# Nanobody edits against a Pseudomonas DUF4242 domain-containing protein

Target sequence: MKRYVIERHIPRAGQMNQAELAVAARHSHQVLKGLGGDIQWLHSYVTDDKLFCIYLAESPELIRRHAQISGFPADRITEVCNVLDAGHAAC

Starting nanobody (VHH): QVQLQESGGGLVEAGGSLRLSCLGSGLTSDINTMGWFRQAPGKEREFVASILDILSITNYADSVKGRFTISRDNAKNTVYLQMSSLKPEDTAVYYCAGIHLTGEKVWGQGTQVTVSS

The predicted pose of the binder on its target:
């Protein structure tokens, strides 16, 4: 599977409380169960009006299908080529 | 047993507005997303807009962003599509859909929208 960043424009996303976030997460998980093991949600960064969702998937088409079923927007899907972190500095 | 009934279609001049309504009955808890799709003659049915009910999260096709607004009145089990700045290319049969968590869709009968130039 490849790693993807999905940008989702959701006005006032940063104002969601913990109960609303739990609802969003549960809904996403229910849709993912129906799509099988070729797509996996890792985590999301919730900002003021945008989510950056980190997924593993066999193709971006599975990510679009998840968005279409769940109703979450998928405004941009970008394949992650590498993850650069502090561990790279120790080389 | 889920039934969807569209209304509000008709003939309108370019630049005009229409409001479509979709009345639902027998909706189940496995349908959290309601949407509008359209089909022009000789074309595939295409996505227009959707609303995730419990969070009021909306999604729009690029071709309608800024012109169409989807909304829901839960007390009336009704989903609306407010269409403005209509163009001849918006001419199509508009279908309401309920989207199951499996991805299966329940369709309404459709309502014709015709935009004259």
């Amino acid at each position: 599977m490849k790693r993807y960043v999905i940008e989702r424009h959701i006005p006032r996303a940063g104002q969601m409380n913990q109960a609303e976030l739990a609802v969003a997460a549960r809904h996403s998980h229910q849709v993912l169960k129906g799509l099988g093991g070729d797509i996996q949600w890792l985590h999301s960064y919730v900002t003021d009006d945008k989510l950056f969702c980190i997924y593993l998937a066999e193709s971006p088409e599975l990510i679009r299908r998840h968005a279409q079923i769940s109703g979450f927007p998928a405004d941009r899907i970008t394949e992650v080529c590498n993850v650069l972190d502090a561990g790279h500095a120790a080389c | 047993q889920v039934q969807l009934q569209e209304s509000g279609g008709g003939l309108v001049e370019a630049g005009g507005s229409l409001r479509l309504s979709c009345l639902g009955s027998g909706l189940t808890s496995d349908i959290n997303t309601m949407g509008w799709f359209r089909q022009a003659p000789g074309k595939e049915r295409e996505f227009v807009a959707s609303i995730l009910d419990i969070l009021s999260i909306t999604n729009y096709a690029d071709s309608v962003k800024g012109r169409f607004t989807i909304s829901r009145d839960n007390a009336k089990n009704t989903v609306y599509l407010q269409m403005s700045s209509l163009k001849p290319e918006d001419t199509a049969v508009y279908y309401c859909a309920g989207i199951h968590l499996t991805g299966e869709k329940v369709w309404g009968q459709g309502t014709q929208v015709t935009v004259s130039s």

The site on this DUF4242 domain-containing protein spans a helical face carrying E20, V23, A24, H27 and Q30, a helix end at I69 and S70, and the loop G71–P73. Loop residue I10 and strand residue D75 also take part.

In the starting binder, CDR2 covers the hydrophobic patch around target V23 and F72, CDR1 hydrogen-bonds to H27 and the S70 backbone, and CDR3 meets Q30 and I69. Framework K65 forms a salt bridge with target D75. Numbering is sequential along each chain and follows no antibody scheme.

All structures and outcomes here are computed predictions about the interface, not measurements. Each mutant is made from the incumbent, the best design so far, and compared with it.

## L52Y and L101F

Binder L52 lies against target H27 and F72, and binder L101 against Q30. Both become aromatic. The mutant is predicted to outperform the start and becomes the incumbent.

Both rings keep the leucines' partners, while binder N32 loses its packing and hydrogen bond with H27. Tyrosine plausibly suits the two target rings better than leucine does, though either edit could supply the gain.

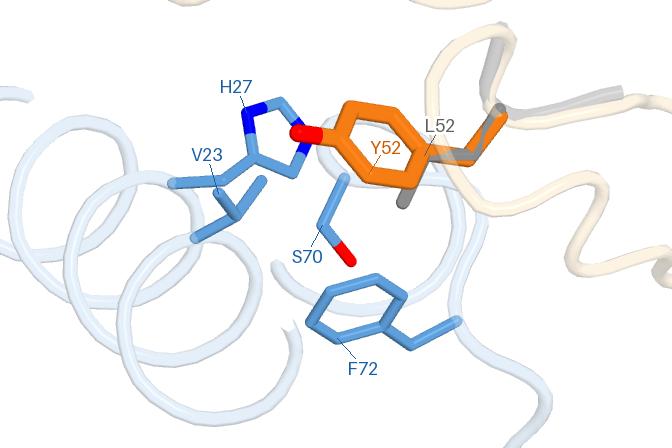
L52Y beside target H27 and F72, with the old side chain gray, the new one orange and target residues blue. Throughout, dashed lines are the polar contacts of just the one model drawn; the discussion ignores those that don't recur across predictions.

## Y52N and H100D

Asparagine replaces binder Y52 against target H27 and F72, and aspartate replaces binder H100, which grazes I69. With these edits, the modelled complex weakens greatly, so the incumbent stays.

N52 trades the ring contacts for a hydrogen bond to the target's S70 backbone. Binder N32 regains H27, and binder T33 adds a bond to the I69 backbone. The extra hydrogen bonds apparently cannot offset the lost aromatic packing, the new charge, or both.

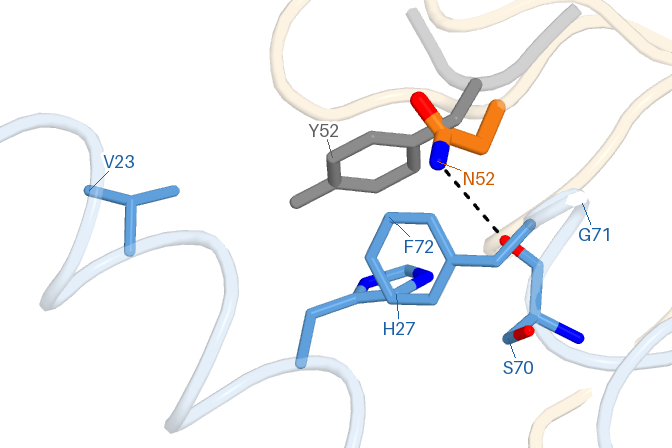
Y52N among target H27, S70, G71 and F72.

## S50G, F101D and T102H

Binder S50 brushes target G71, F101 rests on target Q30, and T102 skims target I69. When all three are edited, predicted binding is severely impaired.

No reliable bound arrangement emerges. Aspartate may be costly to strip of water where a nonpolar ring sat, but the other edits could also contribute.

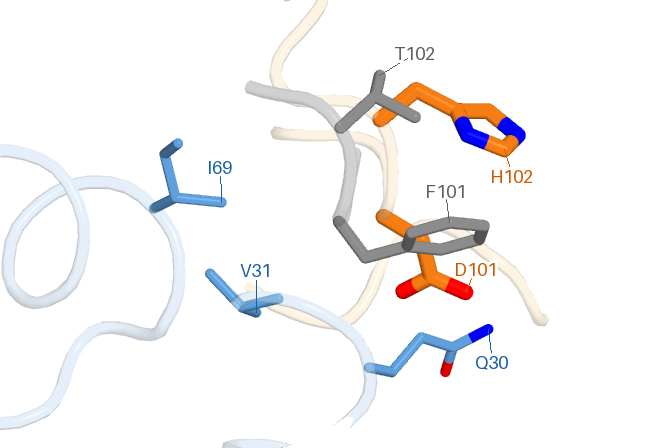
F101D and T102H laid onto the incumbent's pose, near target Q30, V31 and I69.

## Y52L and L55S

Binder Y52, against target H27 and F72, reverts to leucine. Binder L55, covering target E20, V23 and A24, shrinks to serine. The predicted consequence is a large loss.

The mutant cannot be placed with confidence. Since leucine at 52 supports the starting interface, suspicion falls more on serine, which is probably too small and polar to cover the helix.

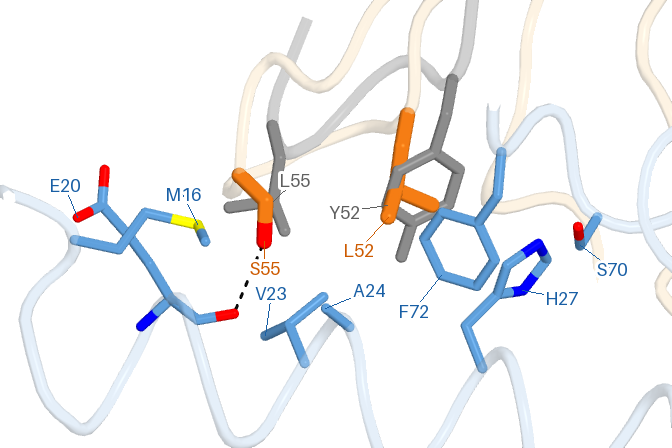
Y52L and L55S with target E20, V23, A24, H27 and F72.

## Y52Q and T102F

Glutamine takes the place of binder Y52 at target H27 and F72, and phenylalanine that of binder T102 at the fringe of I69. Against the incumbent, predicted binding is far weaker.

The docking is too uncertain to assign contacts. As with asparagine, an amide may be a poor substitute for the ring, although T102F clouds that reading.

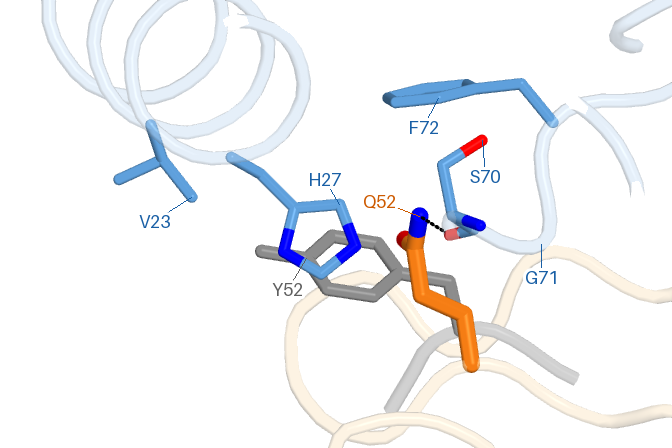
Y52Q near target V23, H27 and F72.

## L55M and F101I

Binder L55, on target E20, V23 and A24, and binder F101, on Q30, change shape but stay hydrophobic. The mutant is predicted to underperform the incumbent.

M55 keeps target E20 but exchanges V23 and A24 for R12 and M16. I101 still meets Q30, and binder N59 picks up F72. Branched leucine may fit the helix more snugly than flexible methionine, though the cost could also lie at 101.

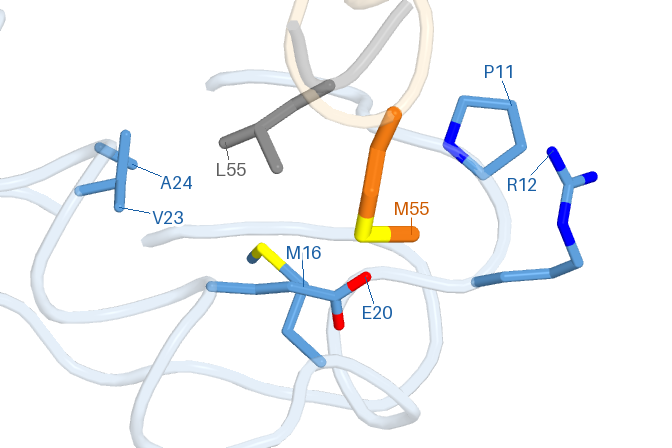
L55M with target R12, M16, E20, V23 and A24.

## T58L and K105Y

Binder T58 only brushes target G71 and P73, and binder K105 has no consistent partner. Owing to the two edits, the modelled complex strengthens, and both are carried forward.

L58 remains peripheral, but Y105 hydrogen-bonds to target Q68, which now also packs against the binder's framework F37 and F47. Enclosing Q68 with a polar partner and aromatic surfaces is the likely benefit, although neither edit is tested alone.

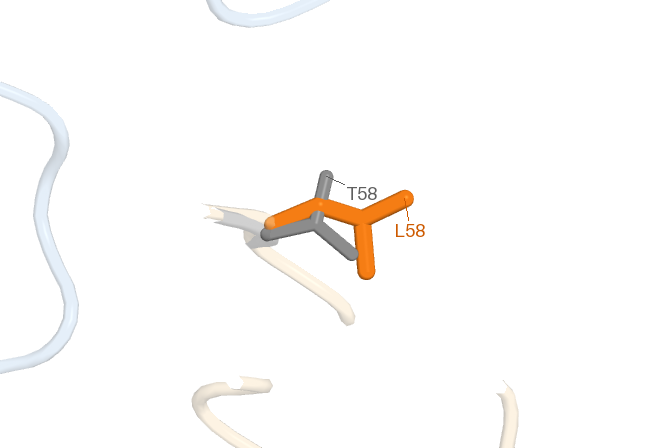
T58L on the binder, with no target residue close enough to be drawn.

## I54V, N59S and F101T

Three binder side chains shrink: I54, which grazes target V23; N59, on target P73; and F101, on target Q30. Once the edits are introduced, predicted binding improves, and this mutant becomes the incumbent.

V54 sits more fully against V23, S59 keeps P73, and T101 reaches target V31 as well as Q30. Compact side chains may let the loops settle closer to the helix, with the credit belonging to the set.

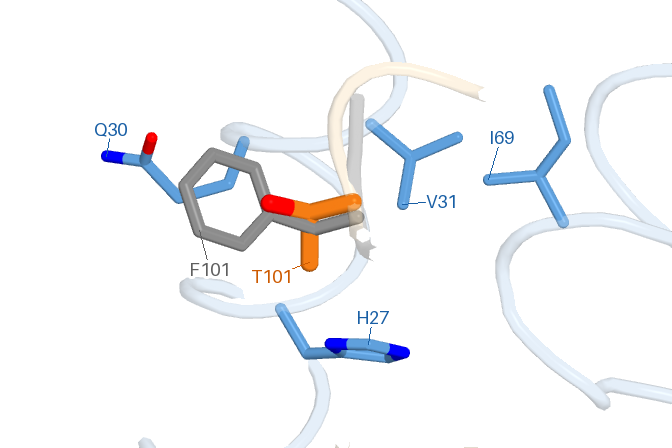
F101T beside target H27, Q30, V31 and I69.

## T33V, S59N and T102N

Binder T33 leans on target S70 and hydrogen-bonds to its backbone. Binder S59 meets P73, while T102 now lacks a steady partner. The edits make essentially no difference to predicted binding and are not kept.

V33 loses the hydrogen bond but contacts both S70 and G71, so packing may compensate. N59 retains P73, and N102 finds no lasting contact.

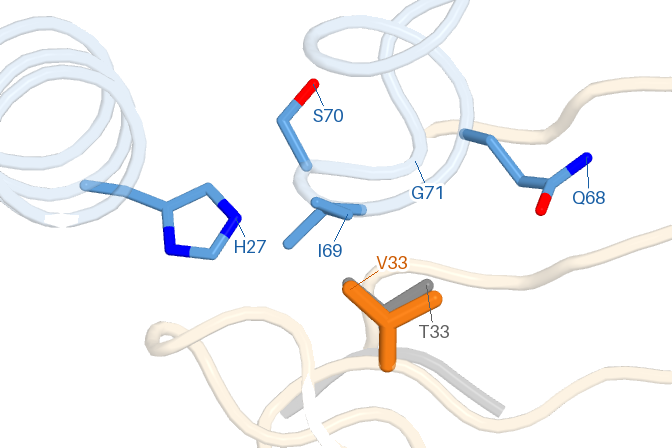
T33V near target I69, S70 and G71.

## Y52D and G103V

Binder Y52, on target H27 and F72, becomes acidic, and binder G103, just touching I69, gains a branched side chain. Compared with the incumbent, the mutant is expected to bind far more weakly.

It has no dependable placement. A carboxylate probably suits F72 poorly, and valine may deny CDR3 a backbone shape that glycine allows.

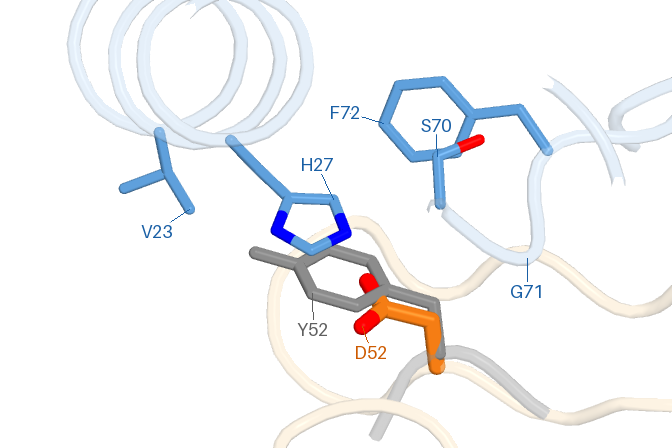
Y52D laid onto the incumbent's pose, beside target H27 and F72.

## I57K and L58N

Binder I57 nestles against target I10 and F72, while L58 skims target P73. With lysine and asparagine there, the mutant is predicted to fall far short of the incumbent.

Its binding geometry is unresolved. Placing a charge against two hydrophobic side chains is the likelier problem, since 58 has little direct contact to lose.

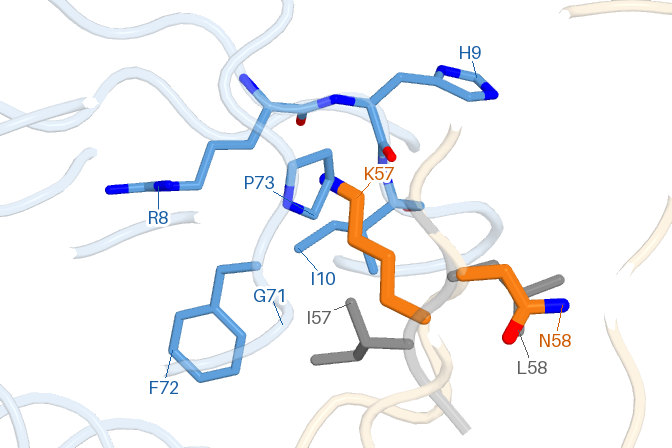
I57K and L58N laid onto the incumbent's pose, with target I10, F72 and P73.

## S50T and H100Y

Binder S50 and H100, in marginal contact with target G71 and I69 respectively, both grow. As a result, the modelled complex weakens sharply.

Neither new residue holds a steady contact, and target Q68 loses both its packing with binder F37 and its bond to Y105. Added bulk may shift the binder enough to disturb contacts elsewhere.

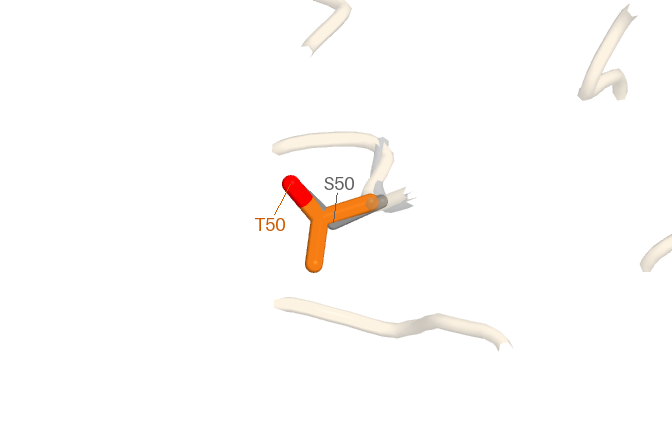
S50T with the old binder laid onto the new pose and no target residue close enough to be drawn.

## T33V, S59N and H100R

Binder T33 bonds to and rests on target S70, S59 meets target P73, and H100 grazes target I69. When these edits are introduced, predicted binding is about unchanged, and the incumbent stays.

V33 again contacts S70 and G71, N59 keeps P73, and R100 remains at the edge of I69. Flexible arginine may find room at 100 more easily than a rigid tyrosine ring.

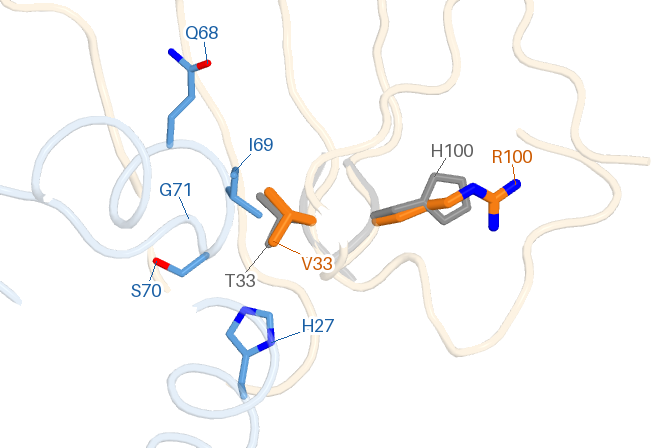
T33V and H100R near target I69, S70 and G71.

## S59P, G103D and Y105K

Binder S59 lies on target P73, G103 brushes target I69, and Y105 hydrogen-bonds to target Q68. Editing all three brings a large predicted loss.

No trustworthy pose results. Earlier incumbents dock with K105, so losing tyrosine seems an incomplete explanation. Proline at 59 or the loss of glycine at 103 may also strain the backbone.

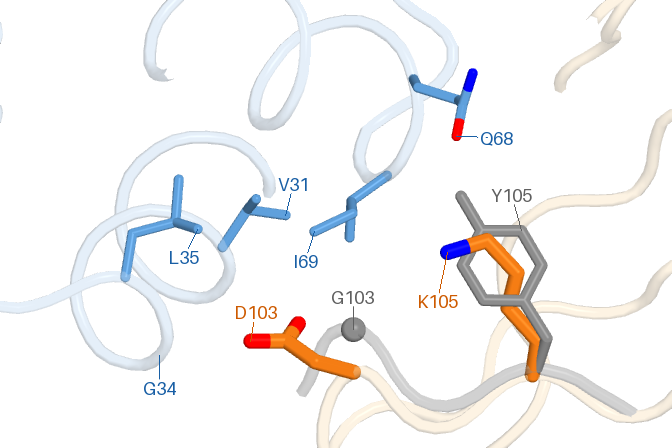
G103D and Y105K laid onto the incumbent's pose, near target V31, Q68 and I69.

## T33V and D53E

Binder T33, bonded to the target's S70 backbone, becomes valine, and binder D53, with no regular target partner, lengthens by one carbon. Relative to the incumbent, computed binding is far weaker.

The binder's position becomes uncertain. T33V is tolerated in two other mutants, which points toward D53E or the combination. The contacts do not explain why.

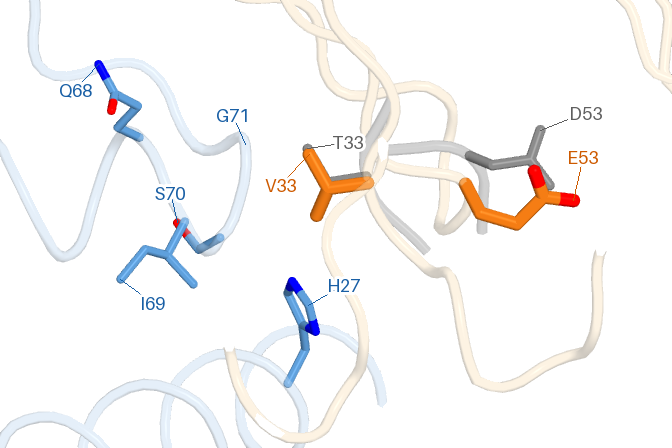
T33V and D53E laid onto the incumbent's pose, with target H27, S70 and G71.

## T33Q and I99F

Binder T33 and I99 sit against the adjacent target residues S70 and I69, and both are enlarged. The mutant is predicted to underperform the incumbent by a wide margin.

No convincing complex is found. The space around this helix end may be too tight for glutamine, phenylalanine or both.

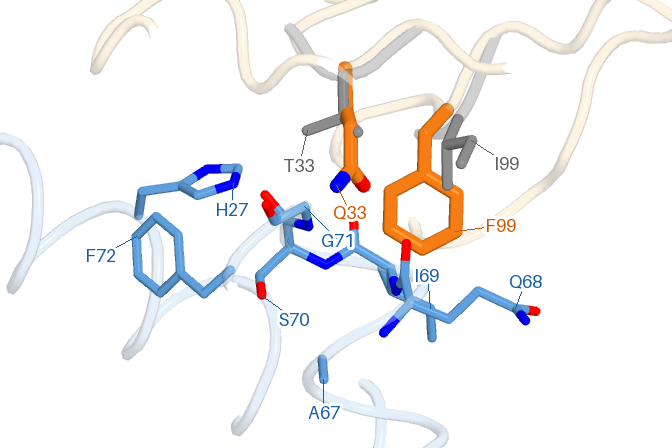
T33Q and I99F laid onto the incumbent's pose, around target Q68, I69 and S70.

## S59K, T101Y and G103I

Larger residues replace binder S59 on target P73, T101 on target Q30 and V31, and G103 at the margin of target I69. With these edits, the modelled complex weakens greatly.

New contacts cannot be assigned reliably. Earlier incumbents accommodate a ring at 101, so crowding at 103 or charge at 59 may matter more than the tyrosine.

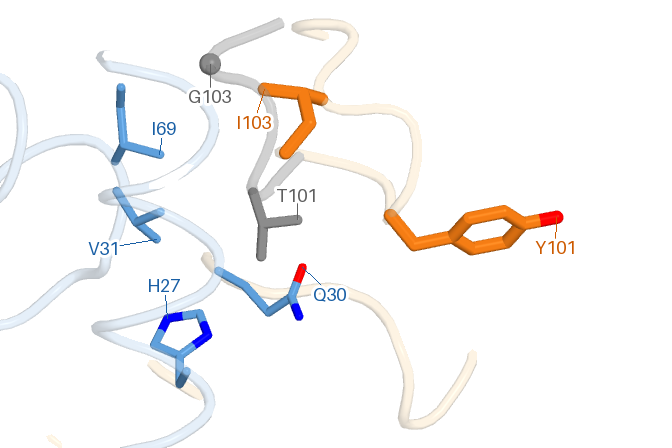
T101Y and G103I laid onto the incumbent's pose, beside target Q30, V31 and I69.

## T33S, I57V and S59G

These edits trim binder T33 at target S70, I57 at target I10 and F72, and S59 at target P73. When they are made together, predicted binding is badly impaired.

The mutant has no well-defined pose. Each edit is modest, but small losses of packing along one stretch of the target may add up.

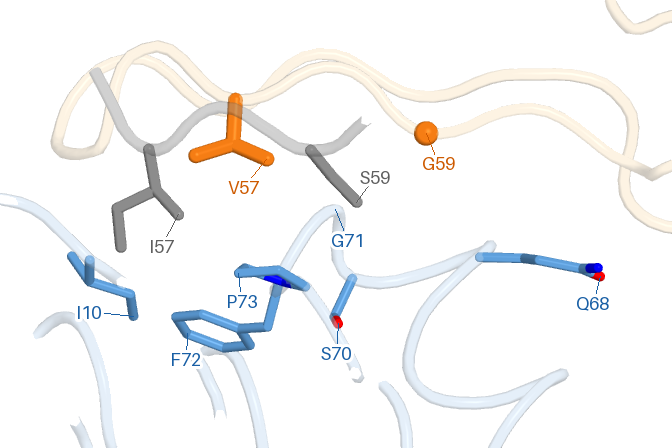
I57V and S59G with target I10, F72 and P73.

## L55F and G103S

Binder L55, on target E20, V23 and A24, becomes aromatic, and binder G103, skimming I69, becomes serine. The predicted consequence is a large loss, and the incumbent stays.

The bound arrangement is uncertain. Phenylalanine may be too bulky for the helix face, or even a small side chain at 103 may distort CDR3.

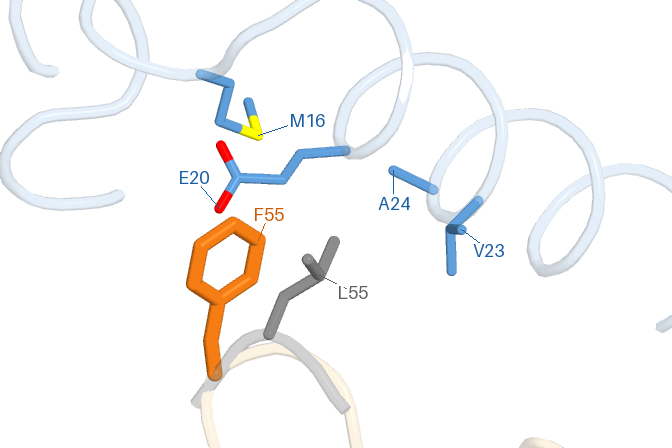
L55F beside target M16, E20, V23 and A24.

## L52Y, I54V, T58L, N59S, L101T and K105Y together

The best design overall carries these six edits and is predicted to bind far better than the start, with a confidently modelled interface.

Final sequence: QVQLQESGGGLVEAGGSLRLSCLGSGLTSDINTMGWFRQAPGKEREFVASIYDVLSILSYADSVKGRFTISRDNAKNTVYLQMSSLKPEDTAVYYCAGIHTTGEYVWGQGTQVTVSS

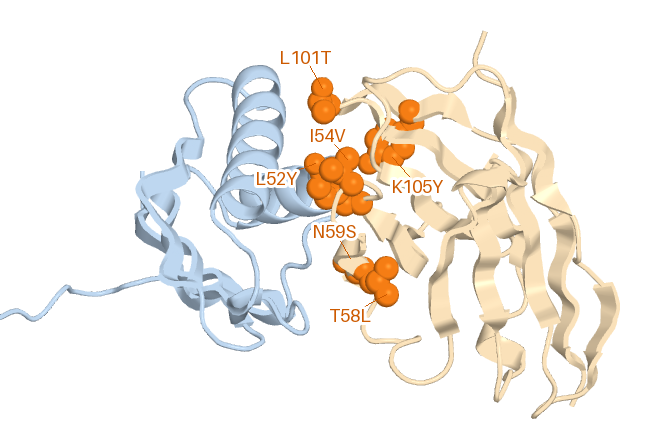
The whole final complex, with the target pale blue, the binder pale orange and side chains that differ from the start as orange spheres.

## What this target wants from a binder

The predictions favor a hydrophobic CDR2 with specific shapes: an aromatic Y52 against target H27 and F72, a compact V54 on V23, leucine at 55 across E20, V23 and A24, and isoleucine at 57 against I10 and F72.

Around that core, they favor threonine or valine at binder 33 by target S70, serine or asparagine at 59 on P73, aliphatic I99 on I69, and a compact T101 on Q30 and V31. Binder K65 pairs with target D75, while binder Y105 and F37 give target Q68 a hydrogen bond and an aromatic surface.

They disfavor small polar or charged replacements at binder 52, 55 and 57, extra bulk at 33, 50 and 99, and changes to D53 or G103, although the blame is inferred from combined edits. Overall, close packing appears to count for more here than added hydrogen bonds.